The site on this target, an HTH MerR-type domain-containing protein from Candidatus Roizmanbacteria, poses a mixed chemical problem. Leucine-rich helices offer a greasy surface, while the neighbouring loops and strand present charged side chains and exposed backbone. A binder has to cover the first without leaving the polar groups of the second buried and unpaired. The binder here is an antibody Fv, numbered sequentially along each chain. Residues marked heavy or light are the antibody's, and all others are the target's. Every structure is computed, as is every verdict on whether binding rises, falls or holds, and none is measured.

Target sequence: MSDKPKNQPSVSLDNLPDLMTIKEVSHLLRVSPLTIKRWGKKGKLPAIRINSRGDRRYKKEVILRLLGEEKKEE

Starting design: VH: EVQLVESGGGLVKPGGSLRLSCAASGFTISRYAMHWVRQAPGKGLEWVSSIQRKFNTIYYADSVKGRFTISRDNSGNSLFLQMNSLRVEDTAVYYCARLVLLTVGGSYALALRNWGQGTLVTVSS VL: QSVLTQTPSASGTPGQRVTISCSGSRSSIGGLDMYWFQQFPGAAPQLLIYRKKYRPSGVPARFSGSKSDTSASLAISGLRSEDEAHYYCAALDISLWSWVFGGGTKVTVL

The predicted pose of the binder on its target:
Amino acid sequence: MSDKPKNQPSVSLDNLPDLMTIKEVSHLLRVSPLTIKRWGKKGKLPAIRINSRGDRRYKKEVILRLLGEEKKEE
Amino acid sequence: EVQLVESGGGLVKPGGSLRLSCAASGFTISRYAMHWVRQAPGKGLEWVSSIQRKFNTIYYADSVKGRFTISRDNSGNSLFLQMNSLRVEDTAVYYCARLVLLTVGGSYALALRNWGQGTLVTVSS
Amino acid sequence: QSVLTQTPSASGTPGQRVTISCSGSRSSIGGLDMYWFQQFPGAAPQLLIYRKKYRPSGVPARFSGSKSDTSASLAISGLRSEDEAHYYCAALDISLWSWVFGGGTKVTVL
């Protein structure tokens, strides 16, 4: 059961930043930044470029939708 | 109506294999992350594995890594759990469950909203 | 193993309020969304409370949830015989992509 991240804090949806860095997404999804970039190149994971260097940010909402289709509760 | 129906459970000796199926109806299985959760007799719930809706990202509990394989057949709208090298401690009712992203009060929650009725796996000599 | 500890049983008479607790460390509970599941004998678990206090459609208002940094609570007001079931607290740790469940509390209606 204890897989890996003694060095990573427990994460809840309330604690995720609204705009996540690729490193934050990488830790959250447990996939490499290279994999995340590849998803972006395929058009499957849109990123916001925030400067002339092309640094990537990911909306929390977009990341969460990788996990499940949205259903509105009444 | 959303329904999940597990099948494929049974009696098997240690070291054996079983393949569990979960047939989905009322929704398209590829649009949701799907989870397996098990419950040993008289015990609590234990998460086993998940497969994400996009990119086919897969996660396993440490107790089953290398022995269990989750998969999804989108054309048949079904989820599977291949269980190899079974141990007595794998004895449990196995549930499949659908993860949904709920919107409430201007915020989000991920929840195991829909569950099947389970299929019993007994690993015994 | 479980990082969430529940009282193993609770009981009440019809009409009473029963409170179930779920405790853990600040690192396991304080930052996590907490959930409650109800399980009748022979049946699958059902989502009762999500994200600390919200009820999905179909769950009666007499079920309420709350959370502190080290604990979560489920209260059942106006206890009814049909509330006799096992109740599990749970947390989703999205950094591990795993669900953690408490050991369960059996509620008995006397």

In the starting model, the heavy chain lies against the helix containing L64 to L67 and follows the target out to E73. The light chain meets the stretch from S10 to D14 and reaches L28 and R30. Each candidate is made from the best design so far and compared with it.

The first candidate, heavy R53M + heavy F55Y + heavy L110V, is predicted to weaken binding to the target. In CDR-H2, heavy R53 forms a salt bridge with E69 and a hydrogen bond to the R65 backbone, while heavy F55 rests against W39, K44 and L66. Heavy L110, in CDR-H3, touches L13 and L67. The edits remove a charge, add a hydroxyl and shorten a hydrophobic side chain. The variant cannot be placed reliably on the target, so its contacts are unknown and no single edit can be blamed. The starting design is retained.

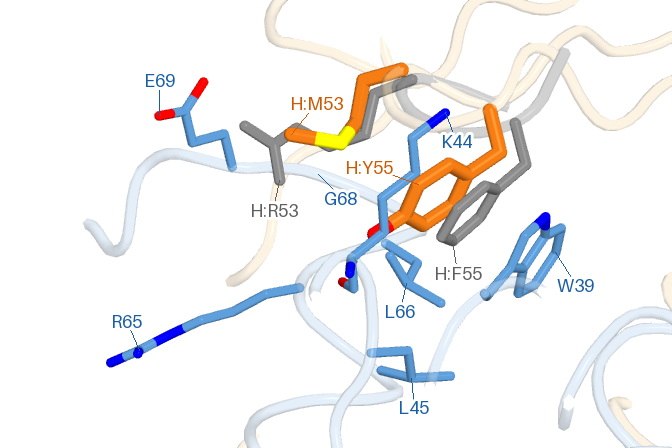
Heavy R53M + heavy F55Y near W39, K44, L66 and E69, with old side chains in gray, new ones in orange and target residues in blue. These views use one predicted model apiece and draw its polar contacts as dashes; a bond that most other predictions lack is treated as absent in the text.

Grafting heavy L101V onto the best design so far loosens its modelled grip. This CDR-H3 leucine lies among L64, R65, G68 and E70, and its backbone hydrogen-bonds to those of E69 and K71. The valine variant yields no dependable pose. Valine is shorter and branches next to the backbone, so it plausibly fails to fill the same space or disturbs the backbone pairing. Leucine stays.

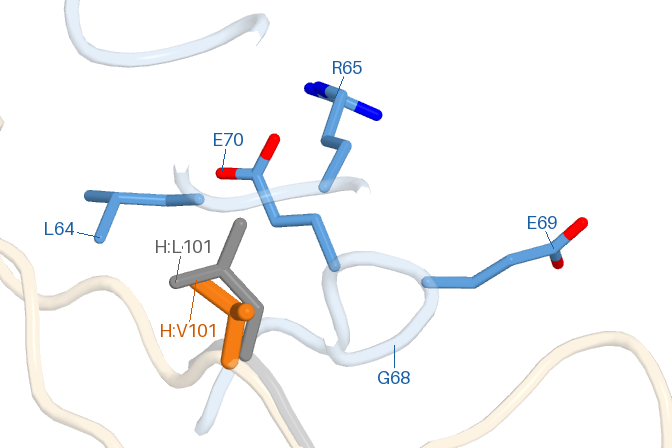
Heavy L101V beside L64, R65, G68, E69 and E70.

The light L32Y variant is expected to keep about the same affinity. In CDR-L1, leucine touches S10, whereas tyrosine lies against V11, a more natural partner for a ring. Elsewhere, heavy R31 gains packing with E69, but heavy F55 leaves K44, heavy L110 leaves L67, and heavy Y59 loses its hydrogen bond to the L29 backbone. Gains and losses appear to balance, and the edit is not adopted.

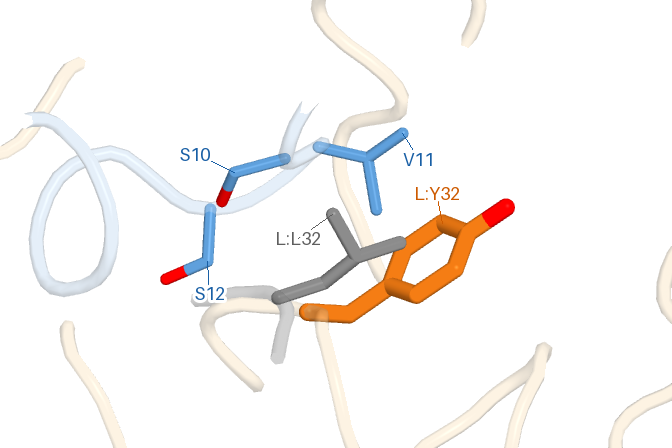
Light L32Y with S10, V11 and S12.

Heavy R31H + heavy T103F + light D33Y weakens predicted binding. Heavy R31, in CDR-H1, makes a salt bridge with E69. Heavy T103, in CDR-H3, hydrogen-bonds to E70 and pairs with the K71 backbone. Light D33, in CDR-L1, sits near the like charge of D14. Any relief of that repulsion may be outweighed by lost polar bonds or added bulk, but the complex is too uncertain to separate these effects. The set is discarded.

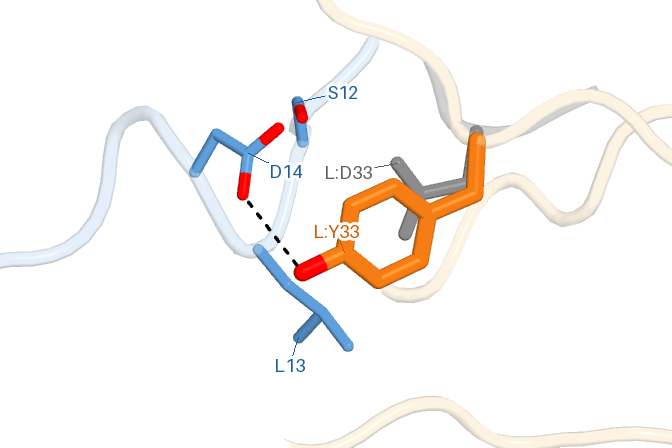
Light D33Y near S12, L13 and D14.

For light L92F, computed target affinity is similar to that of the best design so far. This CDR-L3 position only grazes V11 with either side chain, so the ring finds little new surface. Light S57 gains a hydrogen bond to E73, while light W97 loses one to the L28 backbone. The edit is left out.

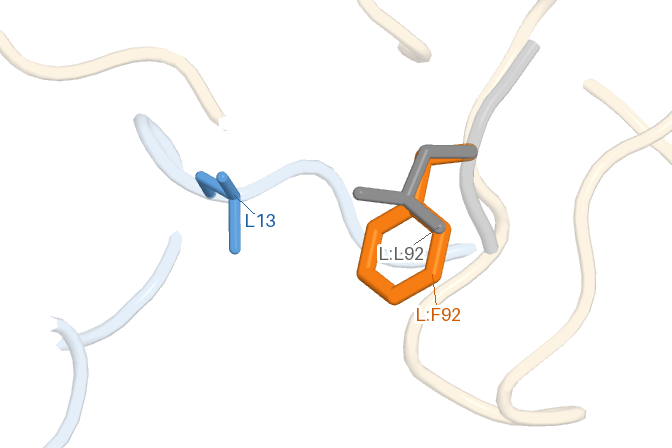
Light L92F shown with L13.

For the light Y50N variant, the predicted strength of binding persists. The framework tyrosine leans on E73, whereas asparagine has no lasting contact with the target. Light I94 picks up S12, and heavy Y108 loses its hydrogen bond to E61. The ring's contact near the target's C-terminus seems to contribute little, but removing it brings no benefit, so tyrosine remains.

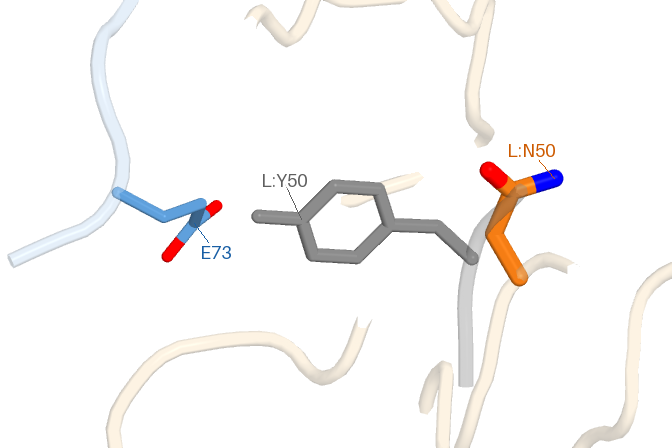
Light Y50N next to E73.

Heavy F55E + light L32H + light K52Y is predicted to weaken binding to the target. It puts a carboxylate where heavy F55 meets W39, K44 and L66, replaces the leucine beside S10, and removes the CDR-L2 lysine that pairs with D14. Burying a charge against hydrophobic residues and giving up a salt bridge are both plausible costs. No credible pose emerges and the edits are not tested singly, so the cause is unresolved. None is kept.

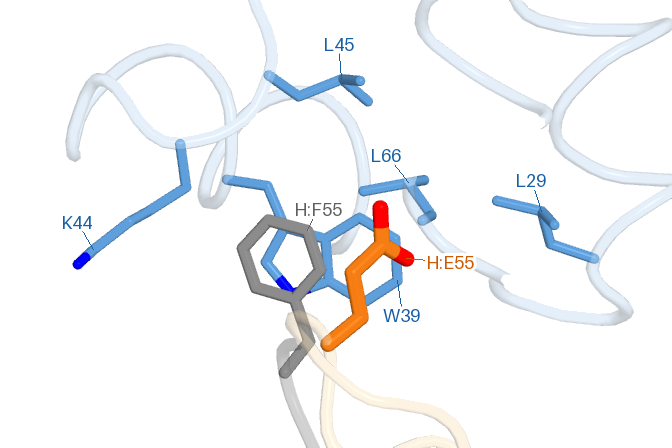
Heavy F55E near L29, W39, K44 and L66, with the variant laid onto the earlier design's pose.

Grafting light K52R onto the best design so far leaves its modelled grip essentially unchanged. Arginine forms a salt bridge with D14 just as lysine does, suggesting that either cation serves here. Lysine is retained.

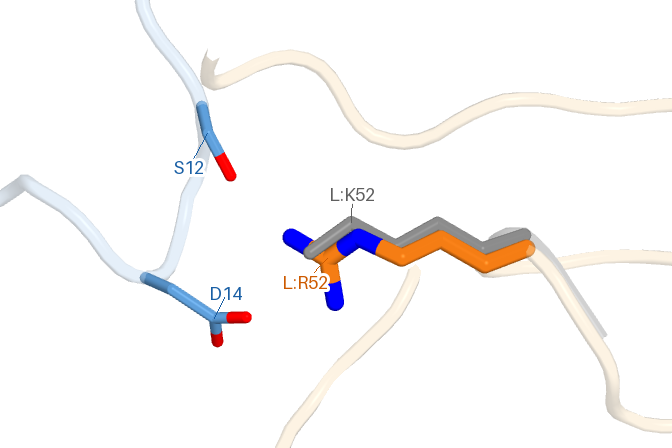
Light K52R with S12 and D14.

The heavy K54L variant is expected to hold its affinity. Both side chains lie against L66 from CDR-H2, and the hydrocarbon stem of lysine may already supply what leucine offers. Heavy R31 gains packing with E69 and heavy R113 a salt bridge with E74. Against this, heavy F55 leaves L66, and the hydrogen bonds from heavy Y108 to E61 and from light S57 to E73 disappear. The edit is not taken forward.

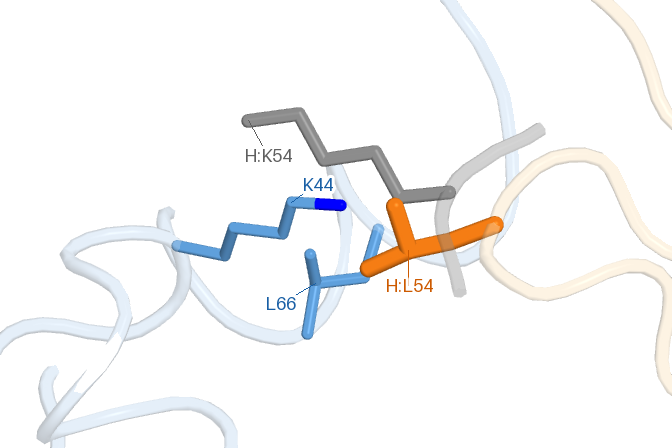
Heavy K54L beside K44 and L66.

Heavy F55I has no clear effect on predicted binding. Isoleucine keeps the contact with W39 but not those with K44 and L66, while light I94 gains S12. A smaller hydrophobic side chain thus appears adequate in this setting. Phenylalanine stays.

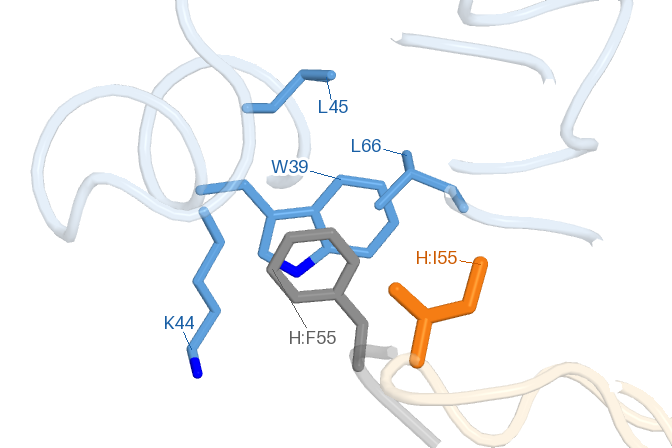
Heavy F55I among W39, K44, L45 and L66.

With light P56V, computed affinity for the target is about level. Proline and valine both merely brush E73 from CDR-L2, and the only contact gained is between heavy R53 and E69. The position seems too peripheral for this exchange to matter, and the starting design still stands.

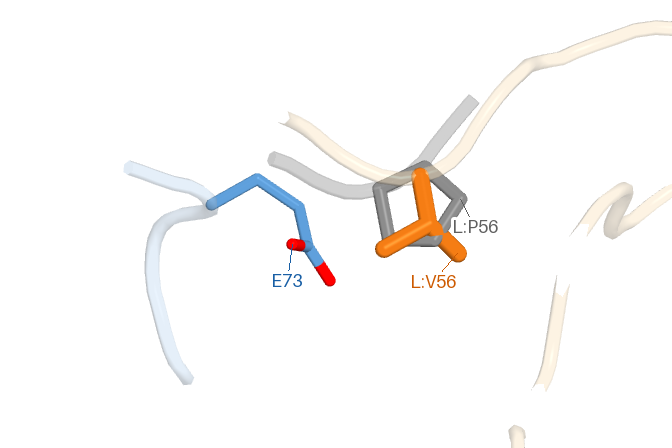
Light P56V near E73.

For the heavy R53G variant, the predicted strength of binding grows. Arginine's salt bridge with E69, its hydrogen bond to the R65 backbone and its packing along L66 to G68 give way to a faint touch on L66 and L67. Its neighbours, however, engage. Heavy Q52 meets L67, and the backbone of heavy K54 hydrogen-bonds to K44 and to the L66 backbone. Heavy F55 leaves K44, heavy L110 leaves L67, and heavy L101 loses its backbone bond to E69. The likely explanation is that glycine, small and flexible, lets CDR-H2 settle against the end of the helix. Methionine, tried earlier in combination, would not have freed that space. This variant becomes the best design so far.

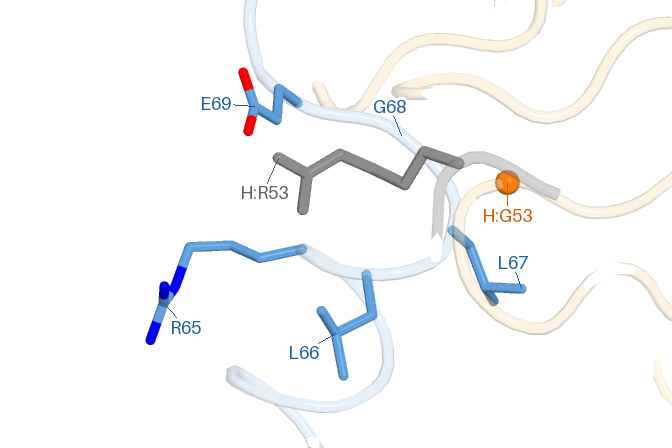
Heavy R53G alongside R65, L66, L67, G68 and E69.

Heavy A33S, added to that design, is predicted to strengthen binding to the target. The backbone of this CDR-H1 residue already pairs with that of L67. Serine preserves the pairing and adds a side-chain hydrogen bond to the L67 backbone. Carbonyls at the end of a helix often lack partners, and a hydroxyl can supply one with little extra bulk, which probably explains the gain. Heavy L110 also regains L67, while light S95 loses V11. The edit is carried forward.

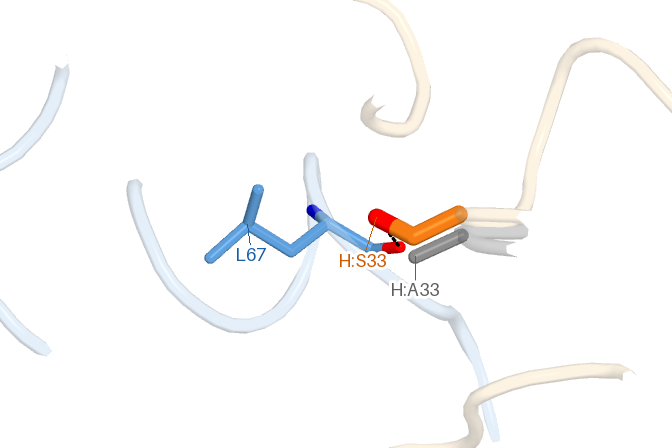
Heavy A33S next to L67.

Grafting heavy Q52L + light L32Y + light S95F onto the best design so far improves its modelled grip. Heavy L52 keeps the contact with L67, now with a fully nonpolar side chain. Light Y32 again trades S10 for V11. In CDR-L3, light S95 only skims S10 and R30, whereas phenylalanine nestles against V11, H27 and L28. Better hydrophobic coverage is a reasonable explanation. Light L32Y alone was neutral in the starting design, but no edit is isolated in this one, so the credit belongs to the set, which is kept whole.

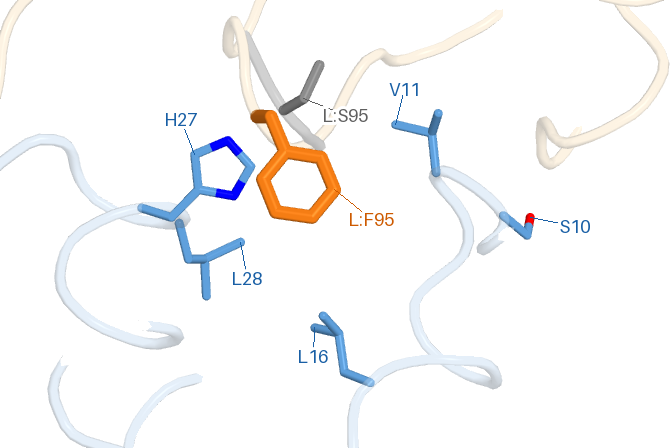
Light S95F with S10, V11, L16, H27 and L28.

The heavy T103Y variant is expected to keep roughly the affinity of the best design so far. Threonine hydrogen-bonds to E70, whereas tyrosine makes only glancing contact with E70, K71 and E73. The contacts do not explain why losing that bond costs so little. Threonine is retained.

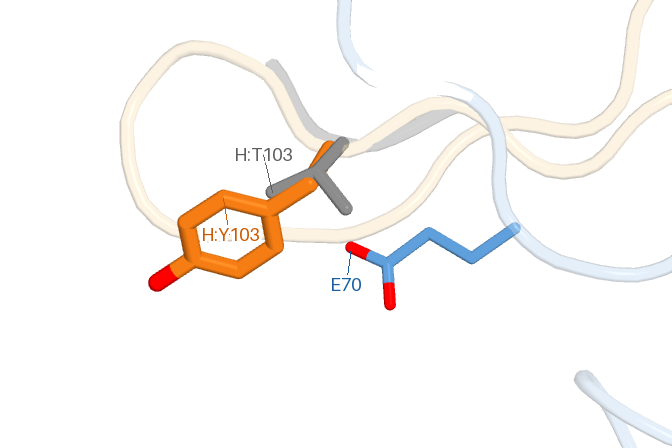
Heavy T103Y beside E70.

The best design overall is heavy A33S + heavy Q52L + heavy R53G + light L32Y + light S95F. Its predicted binding is far better than that of the start, although confidence in the modelled interface is only moderate.

Final design: VH: EVQLVESGGGLVKPGGSLRLSCAASGFTISRYSMHWVRQAPGKGLEWVSSILGKFNTIYYADSVKGRFTISRDNSGNSLFLQMNSLRVEDTAVYYCARLVLLTVGGSYALALRNWGQGTLVTVSS VL: QSVLTQTPSASGTPGQRVTISCSGSRSSIGGYDMYWFQQFPGAAPQLLIYRKKYRPSGVPARFSGSKSDTSASLAISGLRSEDEAHYYCAALDIFLWSWVFGGGTKVTVL

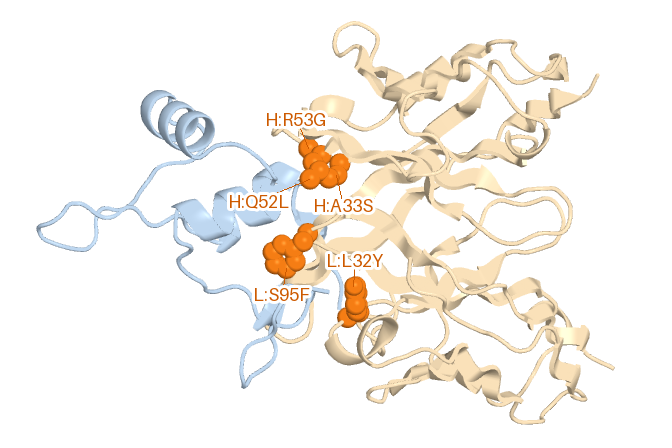
The whole final complex, with the target in pale blue, the binder in pale orange and the side chains that differ from the start as orange spheres.

Against this target, the predictions favor a close fit around L66 and L67. That means glycine at heavy 53, a small hydrogen-bond donor at heavy 33, the backbone bonds of heavy K54, and hydrophobic side chains at heavy 52 and 55. They favor leucine at heavy 101, covering L64 and R65 while its backbone pairs with K71. On the light chain, the preferred design covers V11 and L28 with nonpolar and aromatic surface from light Y32, I94, F95 and W97, and keeps light R51 opposite D14, although these contributions are not separated. The exchanges tried at light 50, 56 and 92 offer no predicted gain. The models argue against shortening heavy L101 to valine and, less certainly, against combined edits that put polar groups at heavy 55 or strip away several polar contacts at once. They also caution against keeping a long side chain merely for its salt bridge when it may hold a loop away from the target's backbone.